The target was a Fic family protein from Pseudomonadota.

Target sequence: MSSRIEGTISTMDEILQYEADYPETDTSNGYGVNIRLDIIETVLYQRTLRNTQKAMQDGYPLSKSLIKTMHQQLLSLERGADKSPGDFKKEQNYLADTLKRNVLFVPIAPEKLENVLDNLFNYINTNKDHILIKTGINHLEFEALHPFKDGNGRIGRMLITLMLWNAKVISEPHLYISG

Starting binder: MSPEERRERIYRDAAAIAVEVADEVLVPYYRASRAAGLMANPEVKQAALDRFKREATRRIEEYLRREGVL

Predicted structure:
């Protein structure tokens, strides 16, 4: 095993290499800065999926620890200090309508989160339901749990893709397939 | 499109149908439980899950049949 035990160090090196490869990107073009940030987020998303796929091939099931590792890798950028990369929420969060600032629903409380997450992953890993039913239930339950301060949407989409891949209904999560 | 690529597209679309049905069940469930700040009553939740499974199965099978997979 190389020096990439947690993946965050490797991801950080790759981000720094990307920034070094494009040192002359002119910040006077606001789209240039935004495009670079979007590229970095896309790279982190794809690498997190690939790393998680590898961990699952090595025998690690979908689990609380796996999604914490995914979250740490996905939000390893410097803005993540107040996003708590790799850590579950510690305070009640809410989903709100950004247009009207109304609370849309209240996710599970932090003190109940881990037990319900364990039950969700046990269901996903052991129940005989069809994988497509499991993806719908995972979507419902994961959004209701909303385990992280930020990045829940991306983690939720990653989980669906990984579940389909692990059930062998798709061959690659997001490698070279564009369709 | 290759047969493998078409099969994968169909399965991704079917997963999207399952998600759409789950969203349809979710909104009434969360509206009913908002005041408690908790997941709804276990019996109510199980009934919503059962309804989800029936409706998602029906819509997914219809879609797969239209696509020639079933």
């Amino acid at each position: 095993m190389s020096s990439r035990i947690e993946g965050t160090i490797s991801t950080m090196d790759e981000i720094l290499q990307y920034e070094a490869d494009y040192p002359e990107t002119d910040t006077s073009n606001g789209y240039g800065v935004n495009i670079r940030l979007d590229i970095i987020e896309t790279v982190l998303y794809q690498r997190t999926l690939r790393n998680t796929q590898k961990a699952m091939q090595d025998g690690y099931p979908l689990s609380k620890s796996l999604i914490k590792t995914m979250h740490q890798q996905l939000l390893s950028l410097e803005r993540g200090a107040d996003k708590s990369p790799g850590d579950f929420k510690k305070e009640q969060n809410y989903l709100a309508d950004t247009l009207k600032r109304n609370v849309l629903f209240v996710p599970i409380a932090p003190e109940k989160l881990e037990n319900v997450l364990d039950n969700l992953f046990n269901y996903i890993n052991t129940n005989k339901d069809h994988i497509l039913i499991k993806t719908g239930i995972n979507h419902l339950e994961f959004e209701a749990l909303h385990p992280f301060k930020d990045g829940n949407g991306r983690i939720g989409r990653m989980l669906i893709t990984l579940m389909l891949w692990n059930a062998k209904v798709i061959s690659e999560p997001h490698l070279y397939i564009s369709g | 499109m290759s047969p493998e690529e078409r099969r994968e597209r169909i399965y991704r679309d079917a997963a999207a149908i399952a998600v759409e049905v789950a969203d349809e069940v979710l909104v009434p469930y969360y509206r009913a439980s908002r005041a408690a700040g908790l997941m709804a009553n276990p019996e109510v939740k199980q009934a919503a899950l059962d309804r989800f499974k029936r409706e998602a199965t029906r819509r997914i099978e219809e879609y797969l049949r239209r696509e020639g997979v079933l």

All structures and binding outcomes here were computer predictions, not measurements.

## Round 1

The first swaps were alanine 14 to aspartate, valine 19 to histidine and lysine 53 to arginine. The old residues touched target Leu132, His139 and Asp129/Ile133, respectively. Modelled binding was badly compromised relative to the parent, the best design so far. Arg53 kept the salt bridge to Asp129, but His19 lost contact and Asp14 put charge against a leucine, probably an expensive pairing.

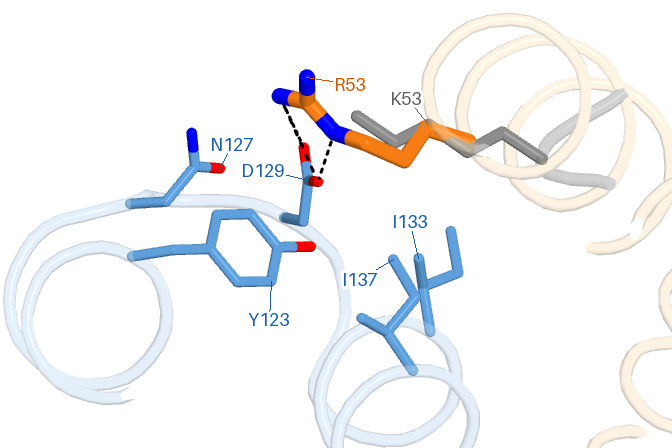
Lysine 53 to arginine near target Asp129 and Ile133, with the old side chain gray, the new orange and the target blue. Throughout, dashed lines are the polar contacts of just the one model drawn; the description keeps to bonds found in a majority of the models.

## Round 2

Valine 19 to phenylalanine and leucine 26 to isoleucine changed residues resting on target His139 and Leu140. Predicted affinity came out much lower. Phe19 added target Thr135 and Ile160, but the binder shifted and its Tyr11 and Ala14 left target Leu132. The ring may have propped the helix away.

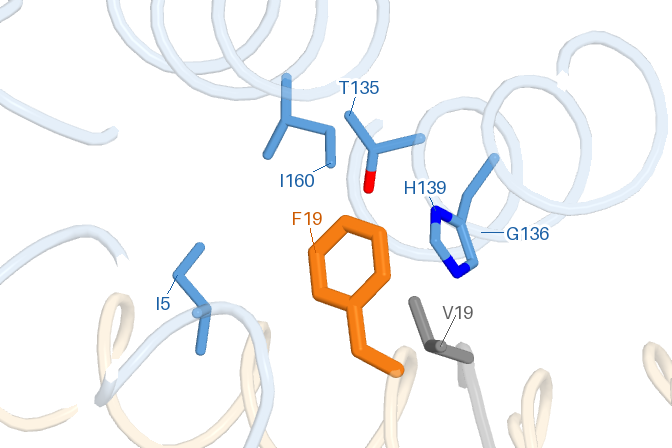
Valine 19 to phenylalanine near target Thr135, His139 and Ile160.

## Round 3

Next came glutamate 8 to leucine, methionine 39 to leucine and lysine 45 to arginine. Glu8 hydrogen-bonded to target Ser171, Lys45 paired with target Glu141, and Met39 had no steady partner. The variant was expected to attach about as firmly. Leu8 lay against target Ile170 and Leu175, perhaps offsetting the lost polar bonds.

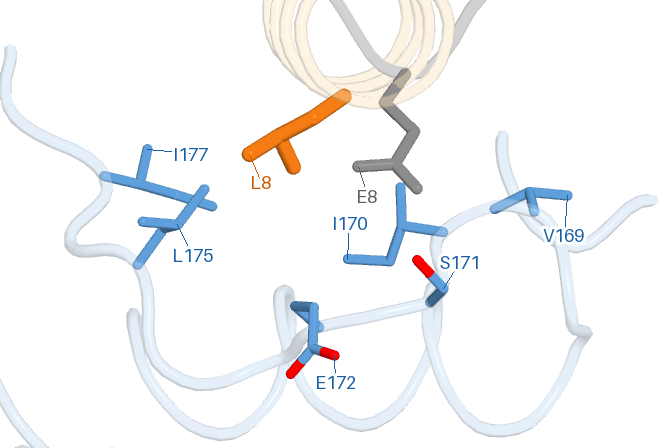
Glutamate 8 to leucine near target Ile170, Ser171 and Leu175.

## Round 4

This round combined tyrosine 30 to phenylalanine, leucine 49 to isoleucine and phenylalanine 52 to arginine. On the target, Tyr30 touched Phe105 and Ala144, Leu49 grazed Ile137 and Glu141, and Phe52 covered Ile133, Gly136 and Ile137. The prediction was a far poorer binder, with no reliable placement. Arginine's charge on that greasy patch was the likeliest culprit.

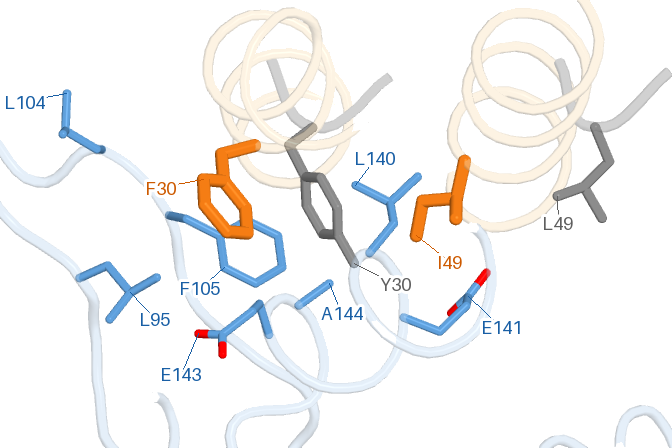
Tyrosine 30 to phenylalanine and leucine 49 to isoleucine, with target Phe105, Glu141 and Ala144.

## Round 5

The swaps were arginine 7 to glutamine, arginine 12 to histidine and phenylalanine 52 to glycine. Arg7 brushed target Lys168 and Val169, Arg12 touched target Ile170, and Phe52 covered its patch. Computed binding was compromised. His12 found target Leu175, but Gly52 held nothing, and deleting the ring probably cost both packing and helix stability.

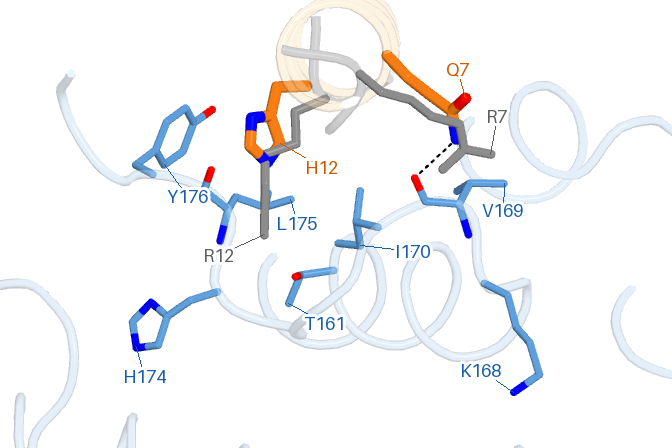
Arginine 7 to glutamine and arginine 12 to histidine near target Val169, Ile170 and Leu175.

## Round 6

Glutamate 4 to arginine and methionine 39 to histidine replaced two residues without steady target contacts. Predicted affinity stayed about where it was. Neither newcomer engaged the target, which likely explained the indifference.

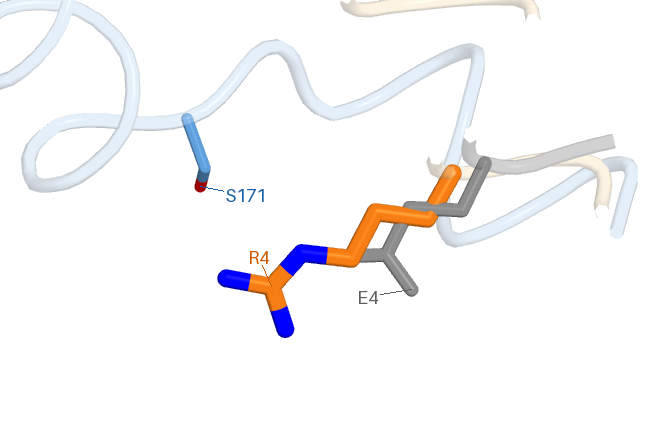
Glutamate 4 to arginine, with target Ser171.

## Round 7

Alanine 22 to tyrosine came with isoleucine 60 to methionine. Ala22 sat against target Gly136 and Leu140, and Ile60 against target Leu132. The variant was expected to attach far less firmly, and no convincing complex emerged. A glycine lets helices approach closely, so tyrosine probably lacked room, though Met60 could have contributed.

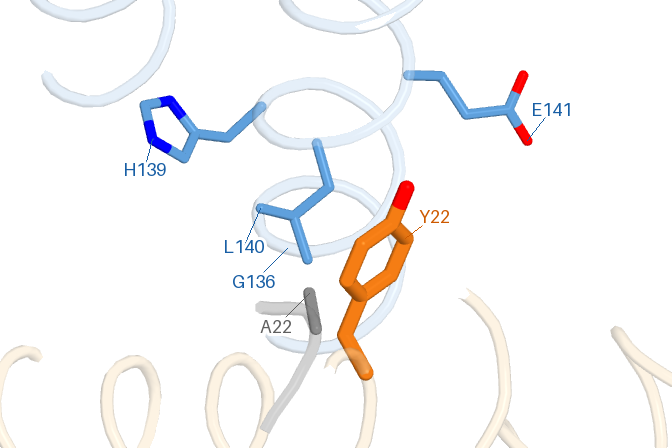
Alanine 22 to tyrosine near target Gly136 and Leu140.

## Round 8

Arginine 12 to histidine returned, with alanine 18 to isoleucine and glycine 37 to phenylalanine. Arg12 touched target Ile170, Ala18 skimmed target Leu132, Thr135 and Gly136, and Gly37 had no steady contact. The binder was predicted to be essentially unchanged. His12 lost contact, while Ile18 settled on Leu132. Tolerance of His12 here pointed toward Gly52 as round 5's problem.

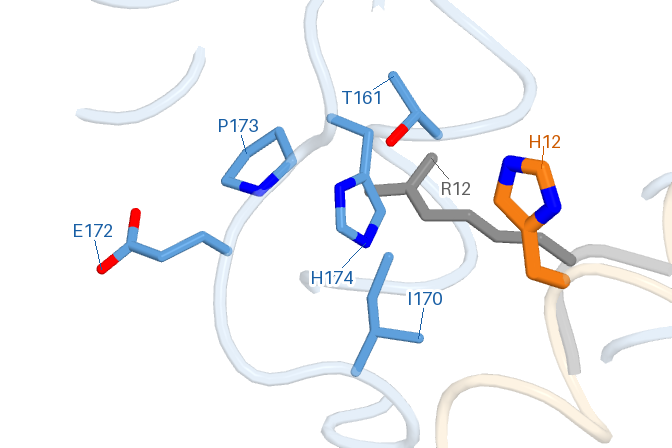
Arginine 12 to histidine near target Ile170 and His174.

## Round 9

Tyrosine 11 to tryptophan was paired with asparagine 41 to phenylalanine. Tyr11 lay on target Leu132 and Val169, while loop residue Asn41 had no steady partner. Modelled binding improved, and this became the parent. Trp11 kept both contacts and added target His130, whereas Phe41 stayed unengaged. The broader ring plausibly covered more hydrophobic surface, although the swaps were never separated.

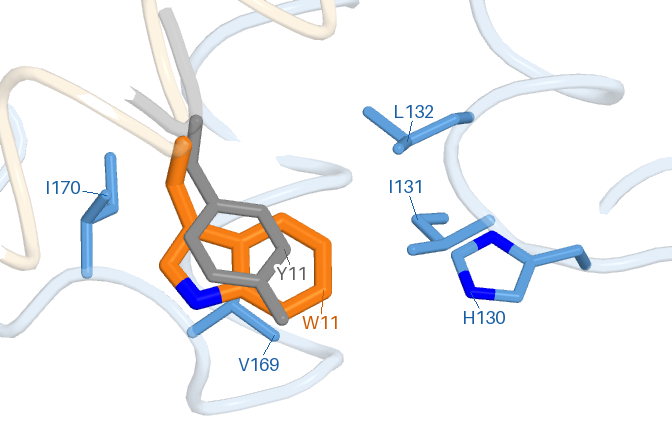
Tyrosine 11 to tryptophan near target His130, Leu132 and Val169.

## Round 10

The swaps were alanine 15 to proline, alanine 22 to isoleucine and aspartate 23 to glycine. Ala15 touched target Leu164, Ala22 target Gly136 and Leu140, and Asp23 hydrogen-bonded to target His139. Predicted affinity fell steeply, with no dependable binding position. Proline and glycine likely destabilized the first helix, and isoleucine may have crowded the interface.

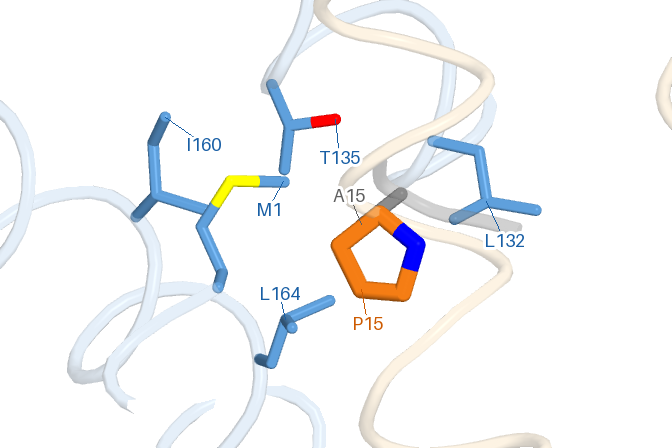
Alanine 15 to proline, laid onto the parent's pose, near target Leu132 and Leu164.

## Round 11

Aspartate 23 to leucine and leucine 38 to methionine changed residues bonded to target His139 and, through the binder's backbone, target Glu141. The variant was expected to hold with similar firmness. Leu23 reached target Met12, while Met38 only grazed Glu141. Those hydrogen bonds appeared replaceable.

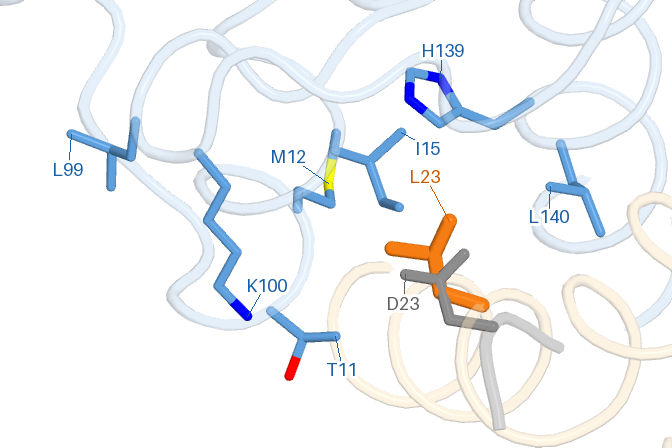
Aspartate 23 to leucine near target Met12 and His139.

## Round 12

This round tried glutamate 8 to lysine, phenylalanine 52 to leucine and alanine 56 to glycine. Glu8 held target Ile170 and Ser171, Phe52 covered its patch, and Ala56 brushed target Ile133. A much poorer binder was predicted. Lys8 lost contact and Leu52 kept only target Ile137, so two anchors probably weakened together.

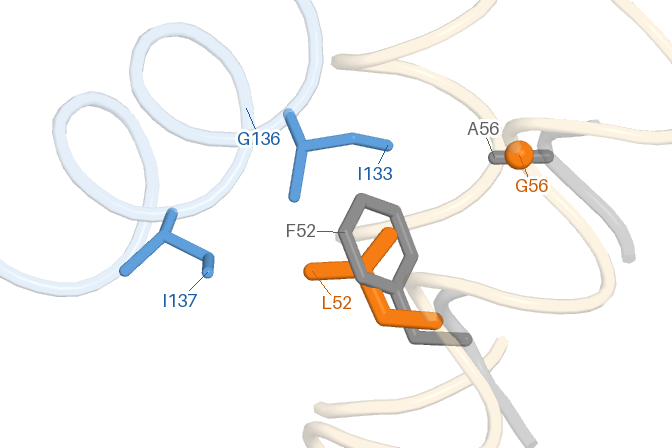
Phenylalanine 52 to leucine and alanine 56 to glycine near target Ile133, Gly136 and Ile137.

## Round 13

Tyrosine 30 to arginine, methionine 39 to proline and glutamate 62 to alanine came together. Tyr30 touched target Phe105, Leu140 and Ala144 and hydrogen-bonded to target Glu141, which Met39 grazed. Glu62 had no steady contact. Computed binding improved, making this the parent. Arg30 kept Phe105 and formed a salt bridge with target Glu143, while Pro39 nestled against target Val106, Pro107 and Ile108. Either could have helped, the proline perhaps also by stiffening its loop.

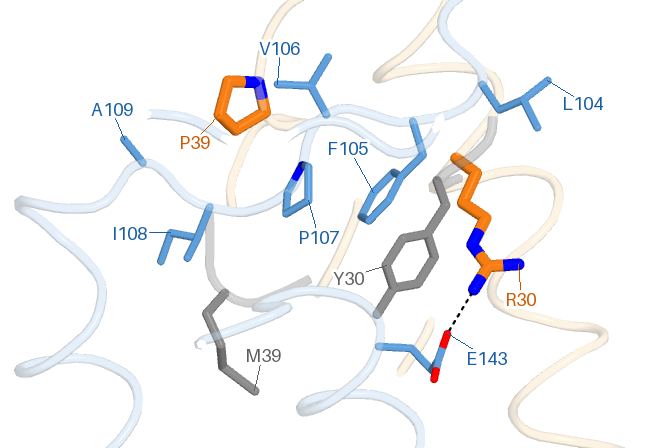
Methionine 39 to proline and tyrosine 30 to arginine near target Phe105, Pro107 and Glu143, with the old binder laid onto the new pose.

## Round 14

The swaps were tyrosine 29 to leucine, arginine 30 to tyrosine and threonine 57 to isoleucine. On the target, Tyr29 touched Ala144, Arg30 held Phe105 and Glu143, and Thr57 skimmed Ile133. Predicted affinity was much lower. Tyr30 lay on target Leu95 and Phe105 without the salt bridge, and Leu29 made only glancing contact. Both losses probably mattered.

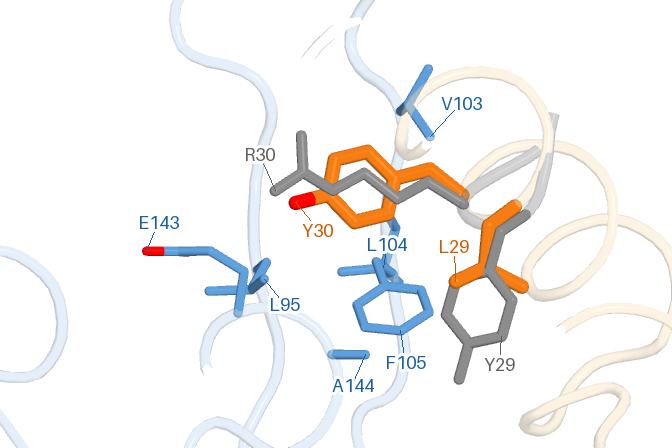
Arginine 30 to tyrosine and tyrosine 29 to leucine near target Phe105, Glu143 and Ala144.

## Round 15

Glutamate 8 to lysine and arginine 30 to tyrosine reappeared, with alanine 22 to valine. The old residues held target Ile170/Ser171, Phe105/Glu143 and Leu140, respectively. The variant was expected to attach far less firmly. Lys8 disengaged, the salt bridge vanished, and Val22 moved onto target Gly136. Binder Trp11 and Arg12 also lost contacts, suggesting a displaced helix.

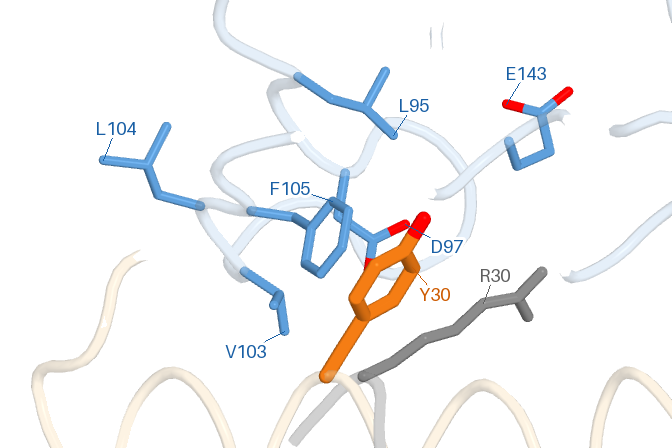
Arginine 30 to tyrosine near target Phe105 and Glu143.

## Round 16

Alanine 22 to isoleucine accompanied phenylalanine 52 to tyrosine. Both old residues touched target Leu140, and Phe52 also covered its usual patch. The prediction was a far poorer binder, docked differently. Tyr52 hydrogen-bonded to target Thr135 and the Leu132 backbone, while Ile22 met target Gly136 and His139. Extra bulk and a hydroxyl needing partners may have forced the rearrangement.

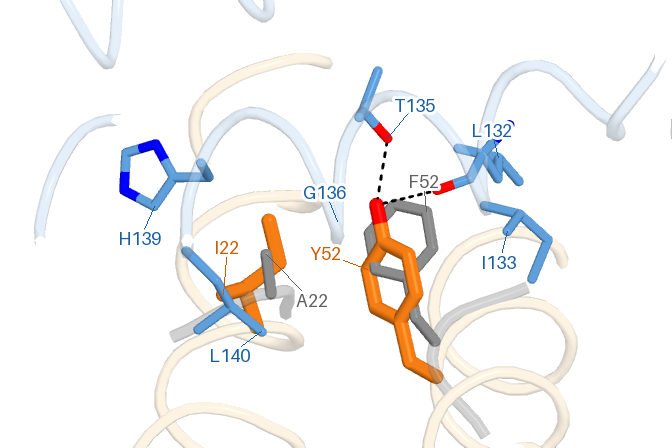
Phenylalanine 52 to tyrosine and alanine 22 to isoleucine near target Thr135, Gly136 and His139, with the old binder laid onto the new pose.

## Round 17

Aspartate 23 to histidine and leucine 26 to valine changed a hydrogen-bond partner of target His139 and a residue resting on target Leu140 and Glu143. Modelled binding was compromised. His23 still bonded to His139, but Val26 lost Glu143 and binder Phe52 left Leu140. The shorter valine probably loosened the packing.

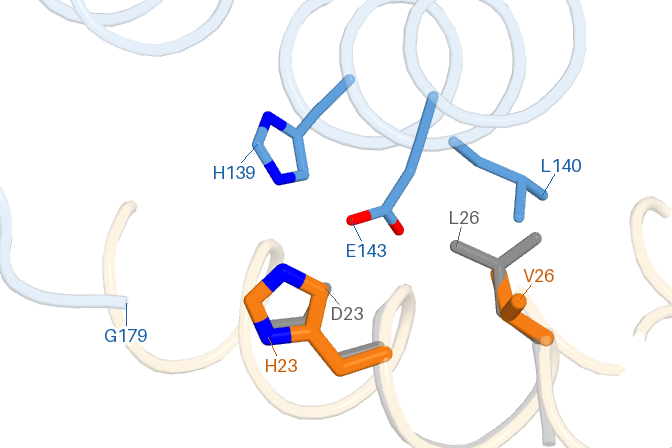
Aspartate 23 to histidine and leucine 26 to valine near target His139, Leu140 and Glu143.

## The overall best design

Round 13's design, carrying Trp11, Arg30, Pro39, Phe41 and Ala62, was predicted to bind far better than the start, with a confidently modelled interface.

Final binder: MSPEERRERIWRDAAAIAVEVADEVLVPYRRASRAAGLPAFPEVKQAALDRFKREATRRIEAYLRREGVL

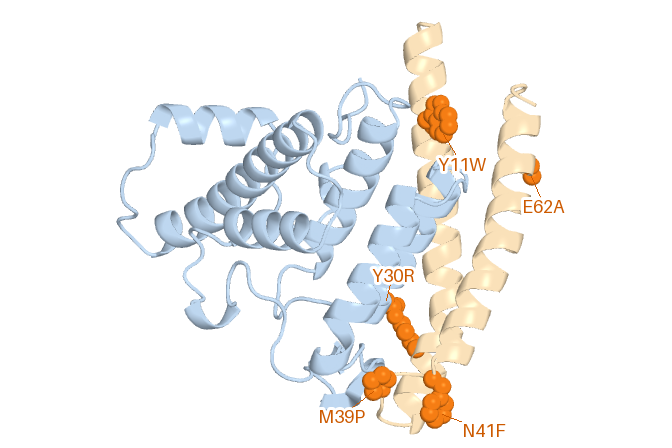
The final complex, with the target pale blue, the binder pale orange and side chains differing from the start as orange spheres.

Swaps always came in groups, so individual preferences remained inferences. The predictions favored a hydrophobic grip on the target helix from Leu132 to Leu140, using a broad aromatic at binder position 11, small alanines at 14, 15 and 22, valine at 19, leucine at 26 and phenylalanine at 52. At the edges, they favored Arg30 against target Phe105 and Glu143, Pro39 on the target's Val106 to Ile108 loop, and glutamate or leucine at 8, beside target Ile170. Binder position 23 tolerated leucine in place of aspartate.

The predictions argued against enlarging Ala22, replacing Phe52, putting lysine at 8, burying charge in the hydrophobic face, and adding proline or glycine within the binder's helices.